The target is the Alkaline proteinase inhibitor/Outer membrane lipoprotein Omp19 domain-containing protein from Hyphomicrobiales.

Target sequence: MSVARLLRTCFIQAPLIPFAMLAALSAEPAGADEPLAKVIADGKPWEMFVVKRRASNILVFRPDGGGTISDGLASIHPTWRAVPGGICVRPKPGDAERCLDLARTKDGIAASQNGRTVWVLKR

Starting binder: NEDDIMLILLEEMEQEVRRAEAEVEEAEKEGGGNKKKKKEKIKKIRKLRKKYLYLLFQMLFPPPQ

Co-folded model of the target and the binder:
């Protein structure tokens, strides 16, 4: 009686789903788009053309969630994370994230807010 | 509009930083009798760069509206 009670108490509120079912439900089709944020974040430099500046920065995002954005005068060292359809960027620890939508275009990877392109990454 | 004003401010800050850097470089060529004035110029450059970075970030990642 006491041994069976201990085992039931430990696992009453955490029913286990079979791993095969979870893996099948979590599996994505081979043709699913990889998040563009992860395509961007390969540790190699991008020319980041900023539409309103009519000038480019250099963007480097790394797989570890770190990065740099620079223009020869100054650099920022943001962190980033992938989100569905976009990227969220935090300029330094403790700051709020800012998020942009990402899309492929013929000119590169465009980032937009409210349908307005903010910058385009080119290689 | 406000986006054009922000661009103008960013470009003015860039020019101000570059001008201040040139003044420090020129002071170094003149020789080192004026360390206090050079130190004050370097502090000014740091403040200008901080303002520039803030404006640059707002342009790259605009606040939500």
């Amino acid at each position: 009686m006491s041994v069976a009670r201990l085992l039931r108490t430990c696992f009453i509120q955490a029913p286990l789903i079979p791993f095969a079912m979870l893996a099948a439900l979590s599996a994505e089709p081979a043709g699913a788009d990889e998040p563009l944020a992860k395509v961007i974040a390969d540790g190699k430099p991008w020319e980041m053309f900023v539409v309103k500046r009519r000038a480019s920065n250099i963007l480097v995002f790394r797989p570890d969630g770190g990065g740099t954005i620079s223009d020869g005068l100054a650099s920022i060292h943001p962190t980033w994370r992938a989100v569905p359809g976009g990227i969220c960027v935090r300029p330094k620890p403790g700051d709020a994230e800012r998020c942009l939508d990402l899309a492929r275009t013929k000119d590169g990877i465009a980032a937009s807010q409210n349908g307005r392109t903010v910058w385009v990454l080119k290689r | 509009n406000e986006d054009d004003i922000m661009l103008i401010l960013l470009e003015e800050m860039e020019q101000e930083v570059r001008r201040a850097e040139a003044e420090v470089e020129e002071a170094e060529k003149e020789g080192g009798g004026n360390k206090k004035k050079k130190k004050e110029k370097i502090k000014k450059i740091r403040k200008l760069r901080k303002k520039y970075l803030y404006l640059l970030f707002q342009m790259l990642f605009p606040p939500p509206q």

All structures and binding effects described here are computed predictions, not measurements.

What happens when the binder takes L7M in its first helix and L60V at the end of its second? Predicted affinity is lower, so the start remains the running best. Binder Met7 rests against the target's Arg53, as leucine did. The shorter Val60 keeps the target's Val50 and gains side-chain contact with Trp119, but lets go of Met48 and Ile69. That may cost some hydrophobic burial, though the two mutations cannot be judged separately.

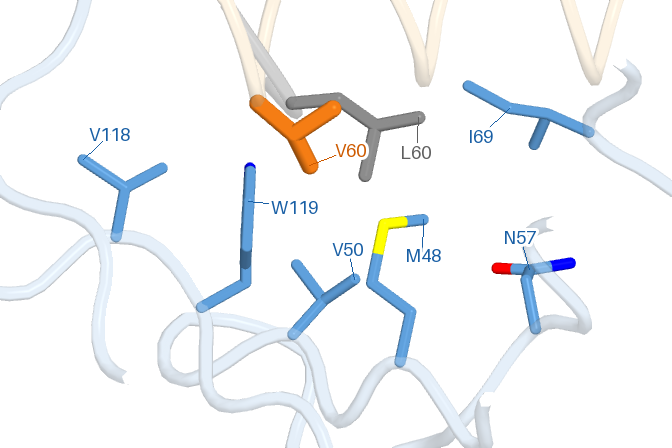
L60V near the target's Met48, Val50, Ile69 and Trp119, with the old side chain gray, the new one orange and target residues blue. The close-ups each come from a single predicted structure, whose polar contacts are dashed; some don't hold up in repeat predictions, and the text doesn't count them.

And if L60V comes with F57I and M59L, also in the second helix? Predicted affinity is about the same, and none is kept. Binder Ile57 still lies against the target's Ile76 and Pro91, but trades Arg98 for Lys92. Leu59 moves from the target's Val50 and Arg53 to Lys52, and Val60 again misses Ile69. These exchanges may roughly cancel.

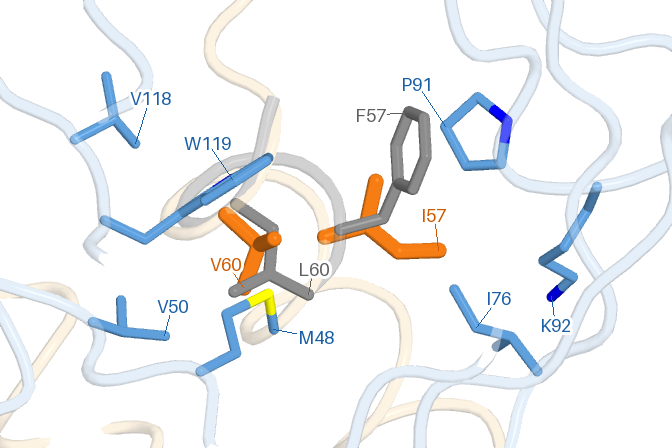
L60V and F57I beside the target's Met48, Val50, Ile76, Pro91 and Lys92.

How does L60V fare alongside R46L and F57A? This variant is expected to be a stronger binder and becomes the running best. Binder Arg46 had no lasting partner, while leucine grazes the target's Leu73 and Ala74. Ala57 only brushes the target's Ile76 and Pro91, and Val60 contacts Met48, Val50 and Trp119. Binder Tyr54 now reaches the target's Ile76, and binder Arg49 forms a salt bridge with its Asp71. Removing the ring at 57 may let the helix settle differently, but no single mutation can be credited.

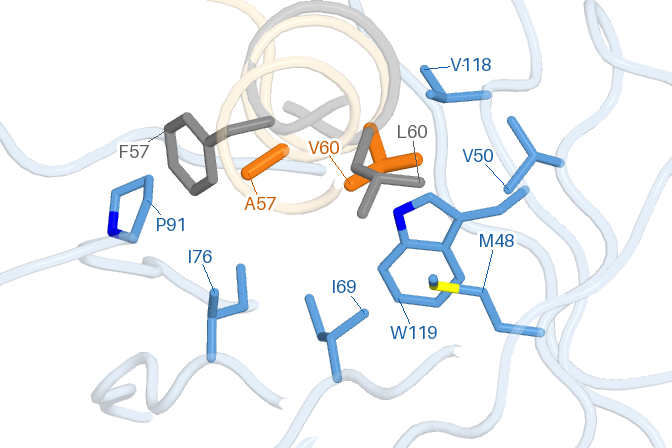
L60V and F57A with the target's Met48, Val50, Ile76, Pro91 and Trp119.

What comes of L56T, V60F and F61G, where the second helix runs into a loop? The binder is far less likely to bind, by the model, and all are discarded. Binder Phe61 sat among the target's Ile69, Val89, Arg98, Leu100 and Trp119, a largely hydrophobic pocket that glycine cannot fill. Phe60 takes over part of it, but not Ile69 or Val89, while Thr56 stays beside the target's Arg53. The loss of Phe61 is the likeliest cause.

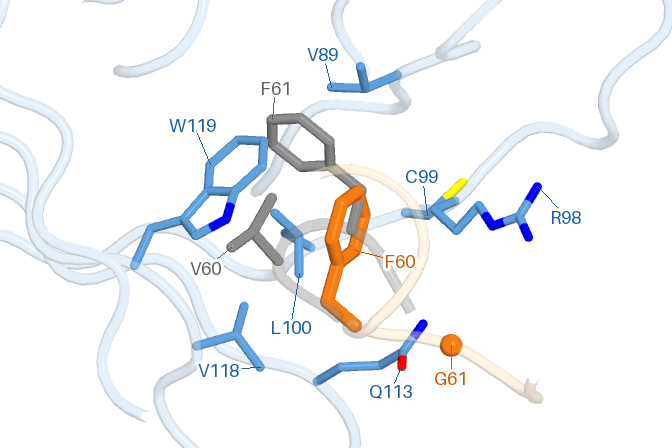
V60F and F61G by the target's Val89, Arg98, Leu100 and Trp119, with the old binder laid onto the new pose.

What does L7M do when paired with E21T in the first helix? Predicted affinity is higher, and both enter the running best. Binder Met7 touches the target's Lys52 as well as Arg53, where leucine reached only Arg53. Neither glutamate nor threonine at 21 holds a contact. Since L7M also appeared in a variant predicted to be weaker, these modest changes do not clearly explain the gain.

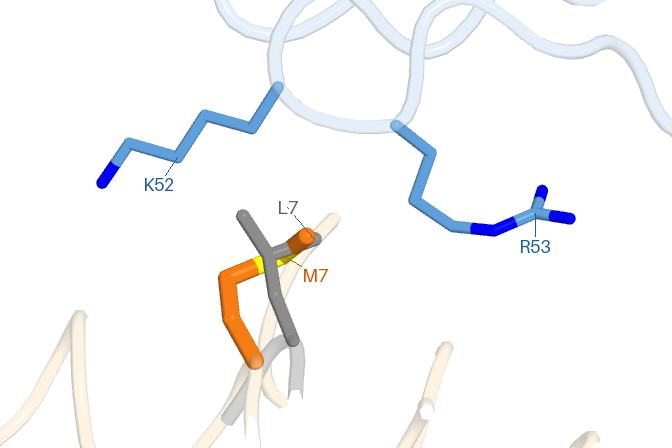
L7M next to the target's Lys52 and Arg53.

Suppose the binder receives E14K and R49K, one in each helix? It is expected to be a weaker binder, so neither stays. Binder Glu14 formed a salt bridge with the target's Arg53, and lysine puts a like charge there instead. Lys49 remains positive, yet loses arginine's salt bridge to the target's Asp71 and only skims Leu73. Either disrupted charge pair could account for the drop.

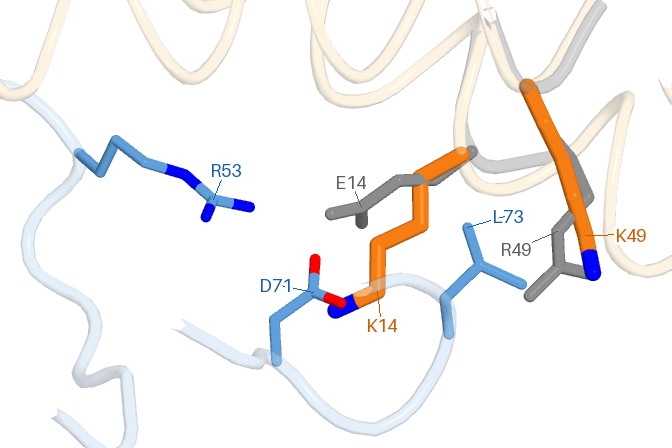
R49K and E14K near the target's Arg53, Asp71 and Leu73, with the old binder laid onto the new pose.

What about K38F, I45V and L46M along the second helix? By the model, this variant is more likely to bind, and it takes over as the running best. Binder Met46 lies against the target's Leu73 and Ala74, where leucine held only Leu73. Position 38 has no lasting contact before or after. Val45, unlike isoleucine, meets the target's Leu7, while binder Glu14 and Val17 gain its Phe11. The target's N-terminal segment now lies against the binder, and this added surface plausibly explains the gain, whichever mutation brings it about.

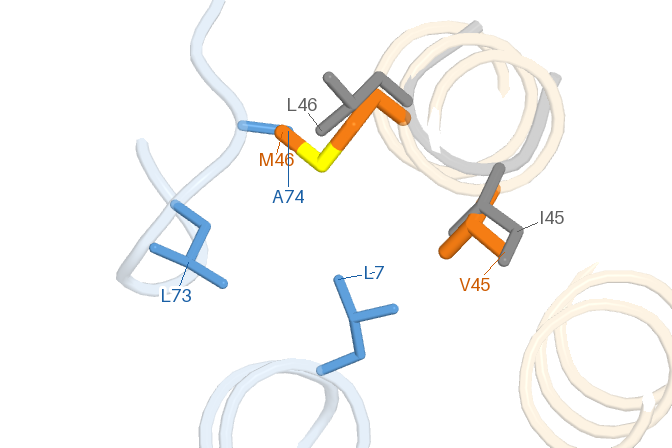
L46M and I45V with the target's Leu7, Leu73 and Ala74, the old binder laid onto the new pose.

How does the binder respond to E28Q in the first helix with R49I and A57F in the second? Predicted affinity is much lower, and the running best stands. Binder Glu28 hydrogen-bonded to the target's Ser2 and the backbone of Val3 and Ala4, contacts that glutamine loses. Arg49 linked the backbone of the target's Leu7 and Cys10 to its Asp71, whereas isoleucine merely grazes Ala74. Phe57 gains the target's Arg98 and firmer contact with Pro91, apparently too little to offset releasing the N-terminal segment.

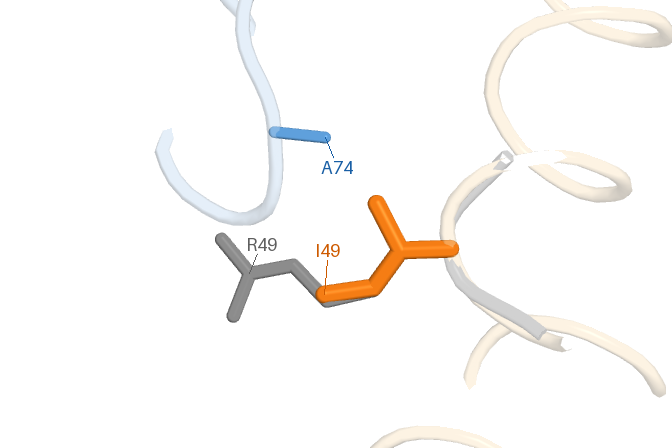
R49I beside the target's Ala74, with the old binder laid onto the new pose.

Where do R49D and L53I, a helical turn apart, lead? The model makes this variant far less likely to bind, and it is dropped. The pose shifts, and binder Asp49 pairs with the target's Arg8 in place of Asp71, whose charge it now shares. Ile53 keeps the target's Ala74 and Ile76 but loses Ser70 and Ser75. The new salt bridge seems a poor substitute for arginine's network, though the branched isoleucine may also contribute.

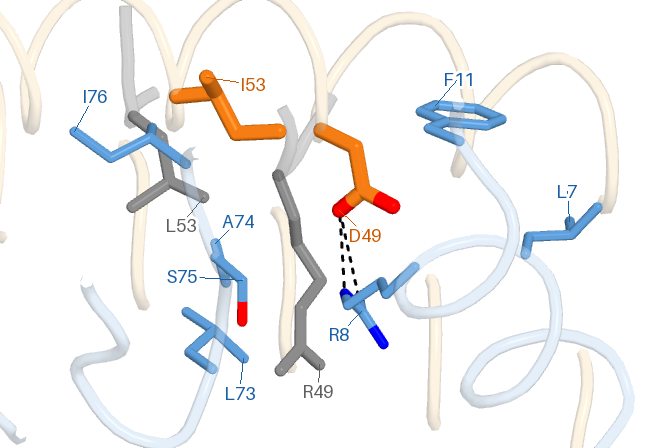
L53I and R49D among the target's Leu7, Arg8, Phe11, Leu73, Ala74 and Ile76.

What is the effect of M6V and A22D in the first helix with Y52F in the second? Predicted affinity hardly moves, and nothing carries forward. Binder position 6 stays out of the interface, while Asp22 adds a salt bridge to the target's Arg8. Phe52 lacks the hydroxyl that hydrogen-bonded to the target's Arg53, but its ring lies against both Arg53 and Phe11. Small gains and losses may balance.

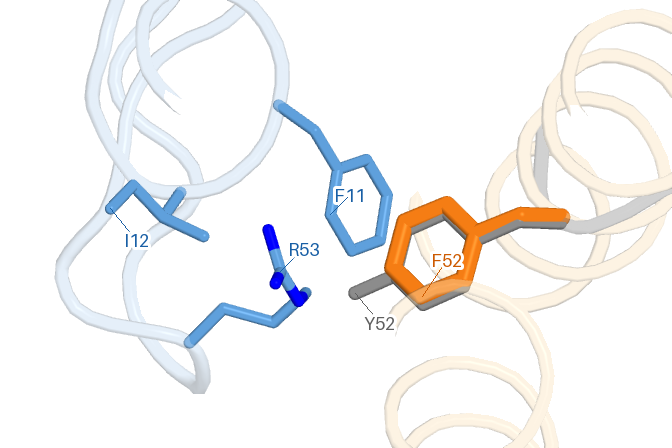
Y52F with the target's Phe11, Ile12 and Arg53.

And Y52F together with M59L? The variant is about as likely to bind, by the model, leaving the running best in place. Binder Phe52 again replaces a hydrogen bond with ring contact. Leu59 keeps methionine's partner, the target's Arg53, and adds Lys52. Both nonpolar side chains can plausibly lie along the hydrocarbon stems of these basic residues.

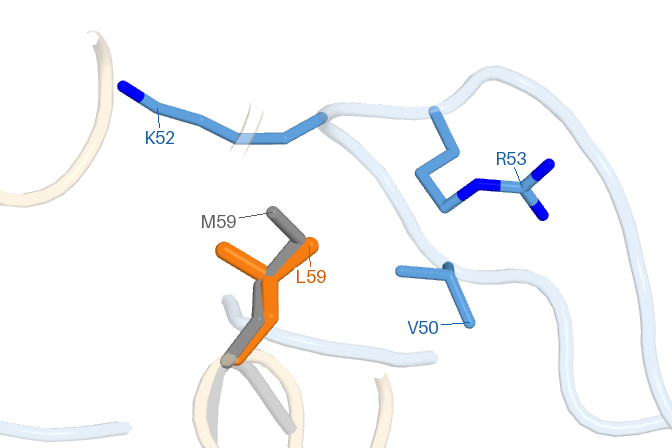
M59L beside the target's Val50, Lys52 and Arg53.

What follows when A22D is joined by K39A and I42V in the second helix? The result is expected to be neither a stronger nor a weaker binder, and is not kept. Binder Asp22 again pairs with the target's Arg8, and position 39 has no partner either way. The smaller Val42 loosens isoleucine's contact with the target's Val3, but binder Phe38 and Glu28 now touch that residue, perhaps compensating.

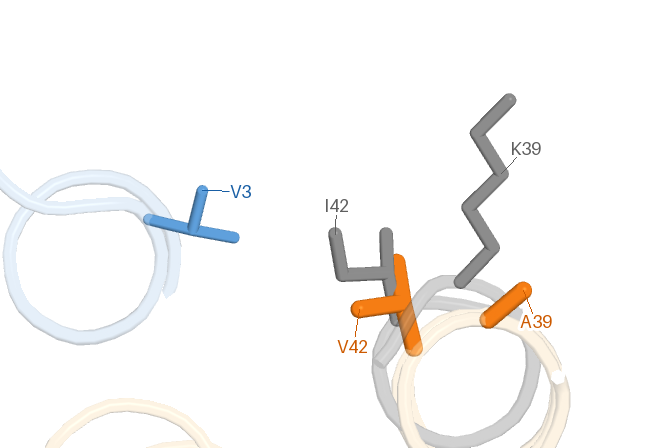
I42V and K39A, with the target's Val3.

How does M59L behave with V17I in the first helix? Predicted affinity stays level, so the running best is unchanged. Binder Leu59 once more reaches the target's Lys52 and Arg53. Ile17, although larger than valine, loses the target's Phe11, which suggests that this contact is not essential.

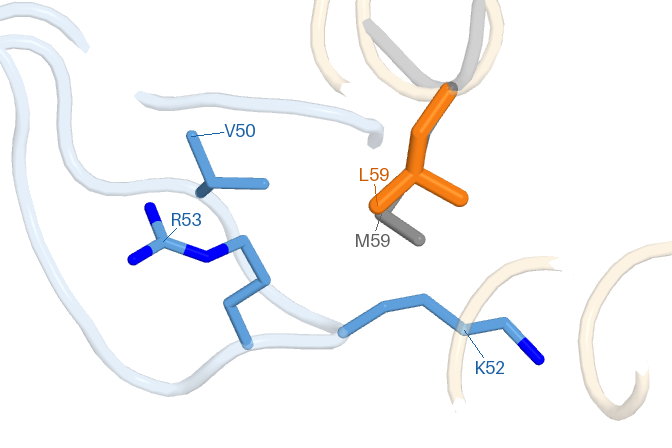
M59L near the target's Val50, Lys52 and Arg53.

What if L9I, in the first helix, accompanies Y52F and M59L? The model finds this variant about equally likely to bind, and it is set aside. Binder position 9 makes no lasting contact with either side chain. Phe52 and Leu59 both rest on the target's Arg53, though the ring no longer holds Phe11. These conservative swaps appear to be tolerated.

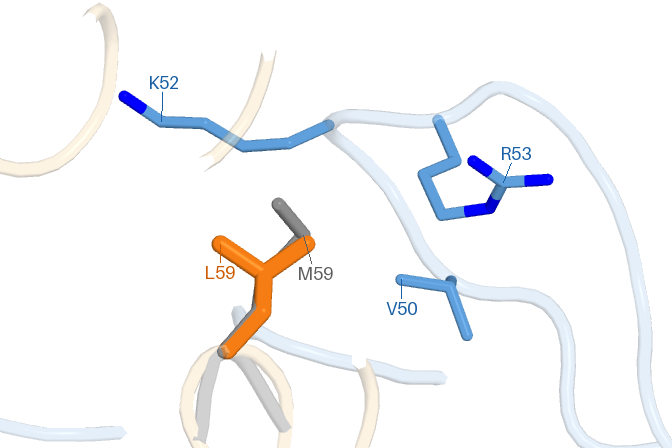
M59L with the target's Val50, Lys52 and Arg53.

What do I42V, R49V and Y54L do to the second helix? This is expected to be a much weaker binder, and none of them is retained. Binder Val49 only brushes the target's Ala74, with none of arginine's polar bonds. Leu54 loses tyrosine's contact with the target's Ile76 and just grazes Lys92, while Val42 leaves Val3. I42V was tolerated in another combination, so suspicion falls on the other two, especially R49V.

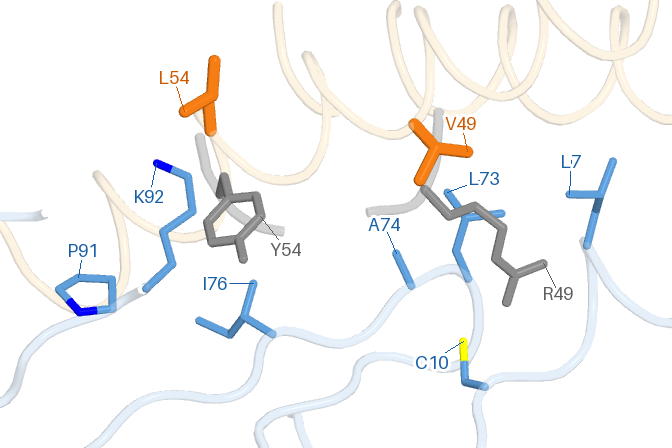
R49V and Y54L among the target's Leu7, Cys10, Leu73, Ala74, Ile76 and Lys92.

What happens with V17I and A22D together in the first helix? Predicted affinity is essentially unchanged, and neither is adopted. Binder Ile17 gives up the target's Phe11, while Asp22 bridges to its Arg8. That salt bridge has never come with a clear gain, perhaps because an exposed charge pair competes with water.

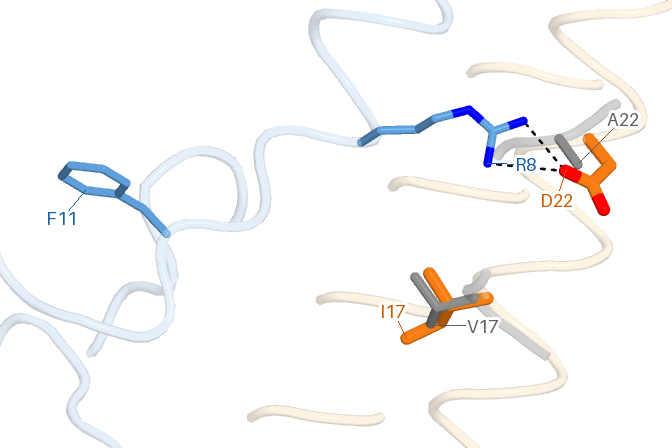
V17I and A22D by the target's Arg8 and Phe11.

The best design overall carries L7M, E21T, K38F, I45V, R46M, F57A and L60V. Its interface is modelled with confidence, and its predicted affinity is far higher than the start's.

Final binder: NEDDIMMILLEEMEQEVRRATAEVEEAEKEGGGNKKKFKEKIKKVMKLRKKYLYLLAQMVFPPPQ

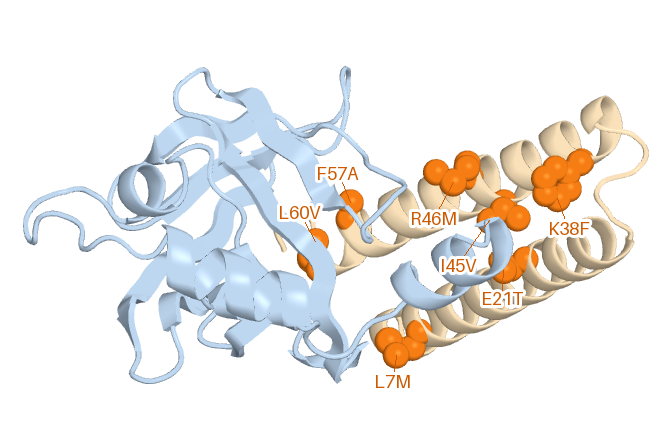
The whole final complex, with the target pale blue, the binder pale orange and side chains that differ from the start as orange spheres.

The predictions favor a binder with a large hydrophobic side chain at 61, here phenylalanine, in the pocket formed by the target's Ile69, Val89, Leu100 and Trp119. They also favor arginine at 49, joining the target's Asp71 to the backbone of its N-terminal segment. Every variant that replaced either residue is predicted to be weaker, although each carried other mutations too.

Around these, the favored binder has Met46, Leu53 and Tyr54 along the target's stretch from Leu73 to Ile76, and compact side chains at 57 and 60. Binder Thr21, Val24, Ile42 and Val45 meet the target's Val3 and Leu7, while Glu28 accepts hydrogen bonds at the start of that helix. Tyrosine or phenylalanine suits binder position 52, and methionine or leucine suits 59. The predictions argue against emptying the pocket at 61, putting lysine, an acid or a branched hydrophobic residue at 49, or placing a positive charge at 14 near the target's Arg53.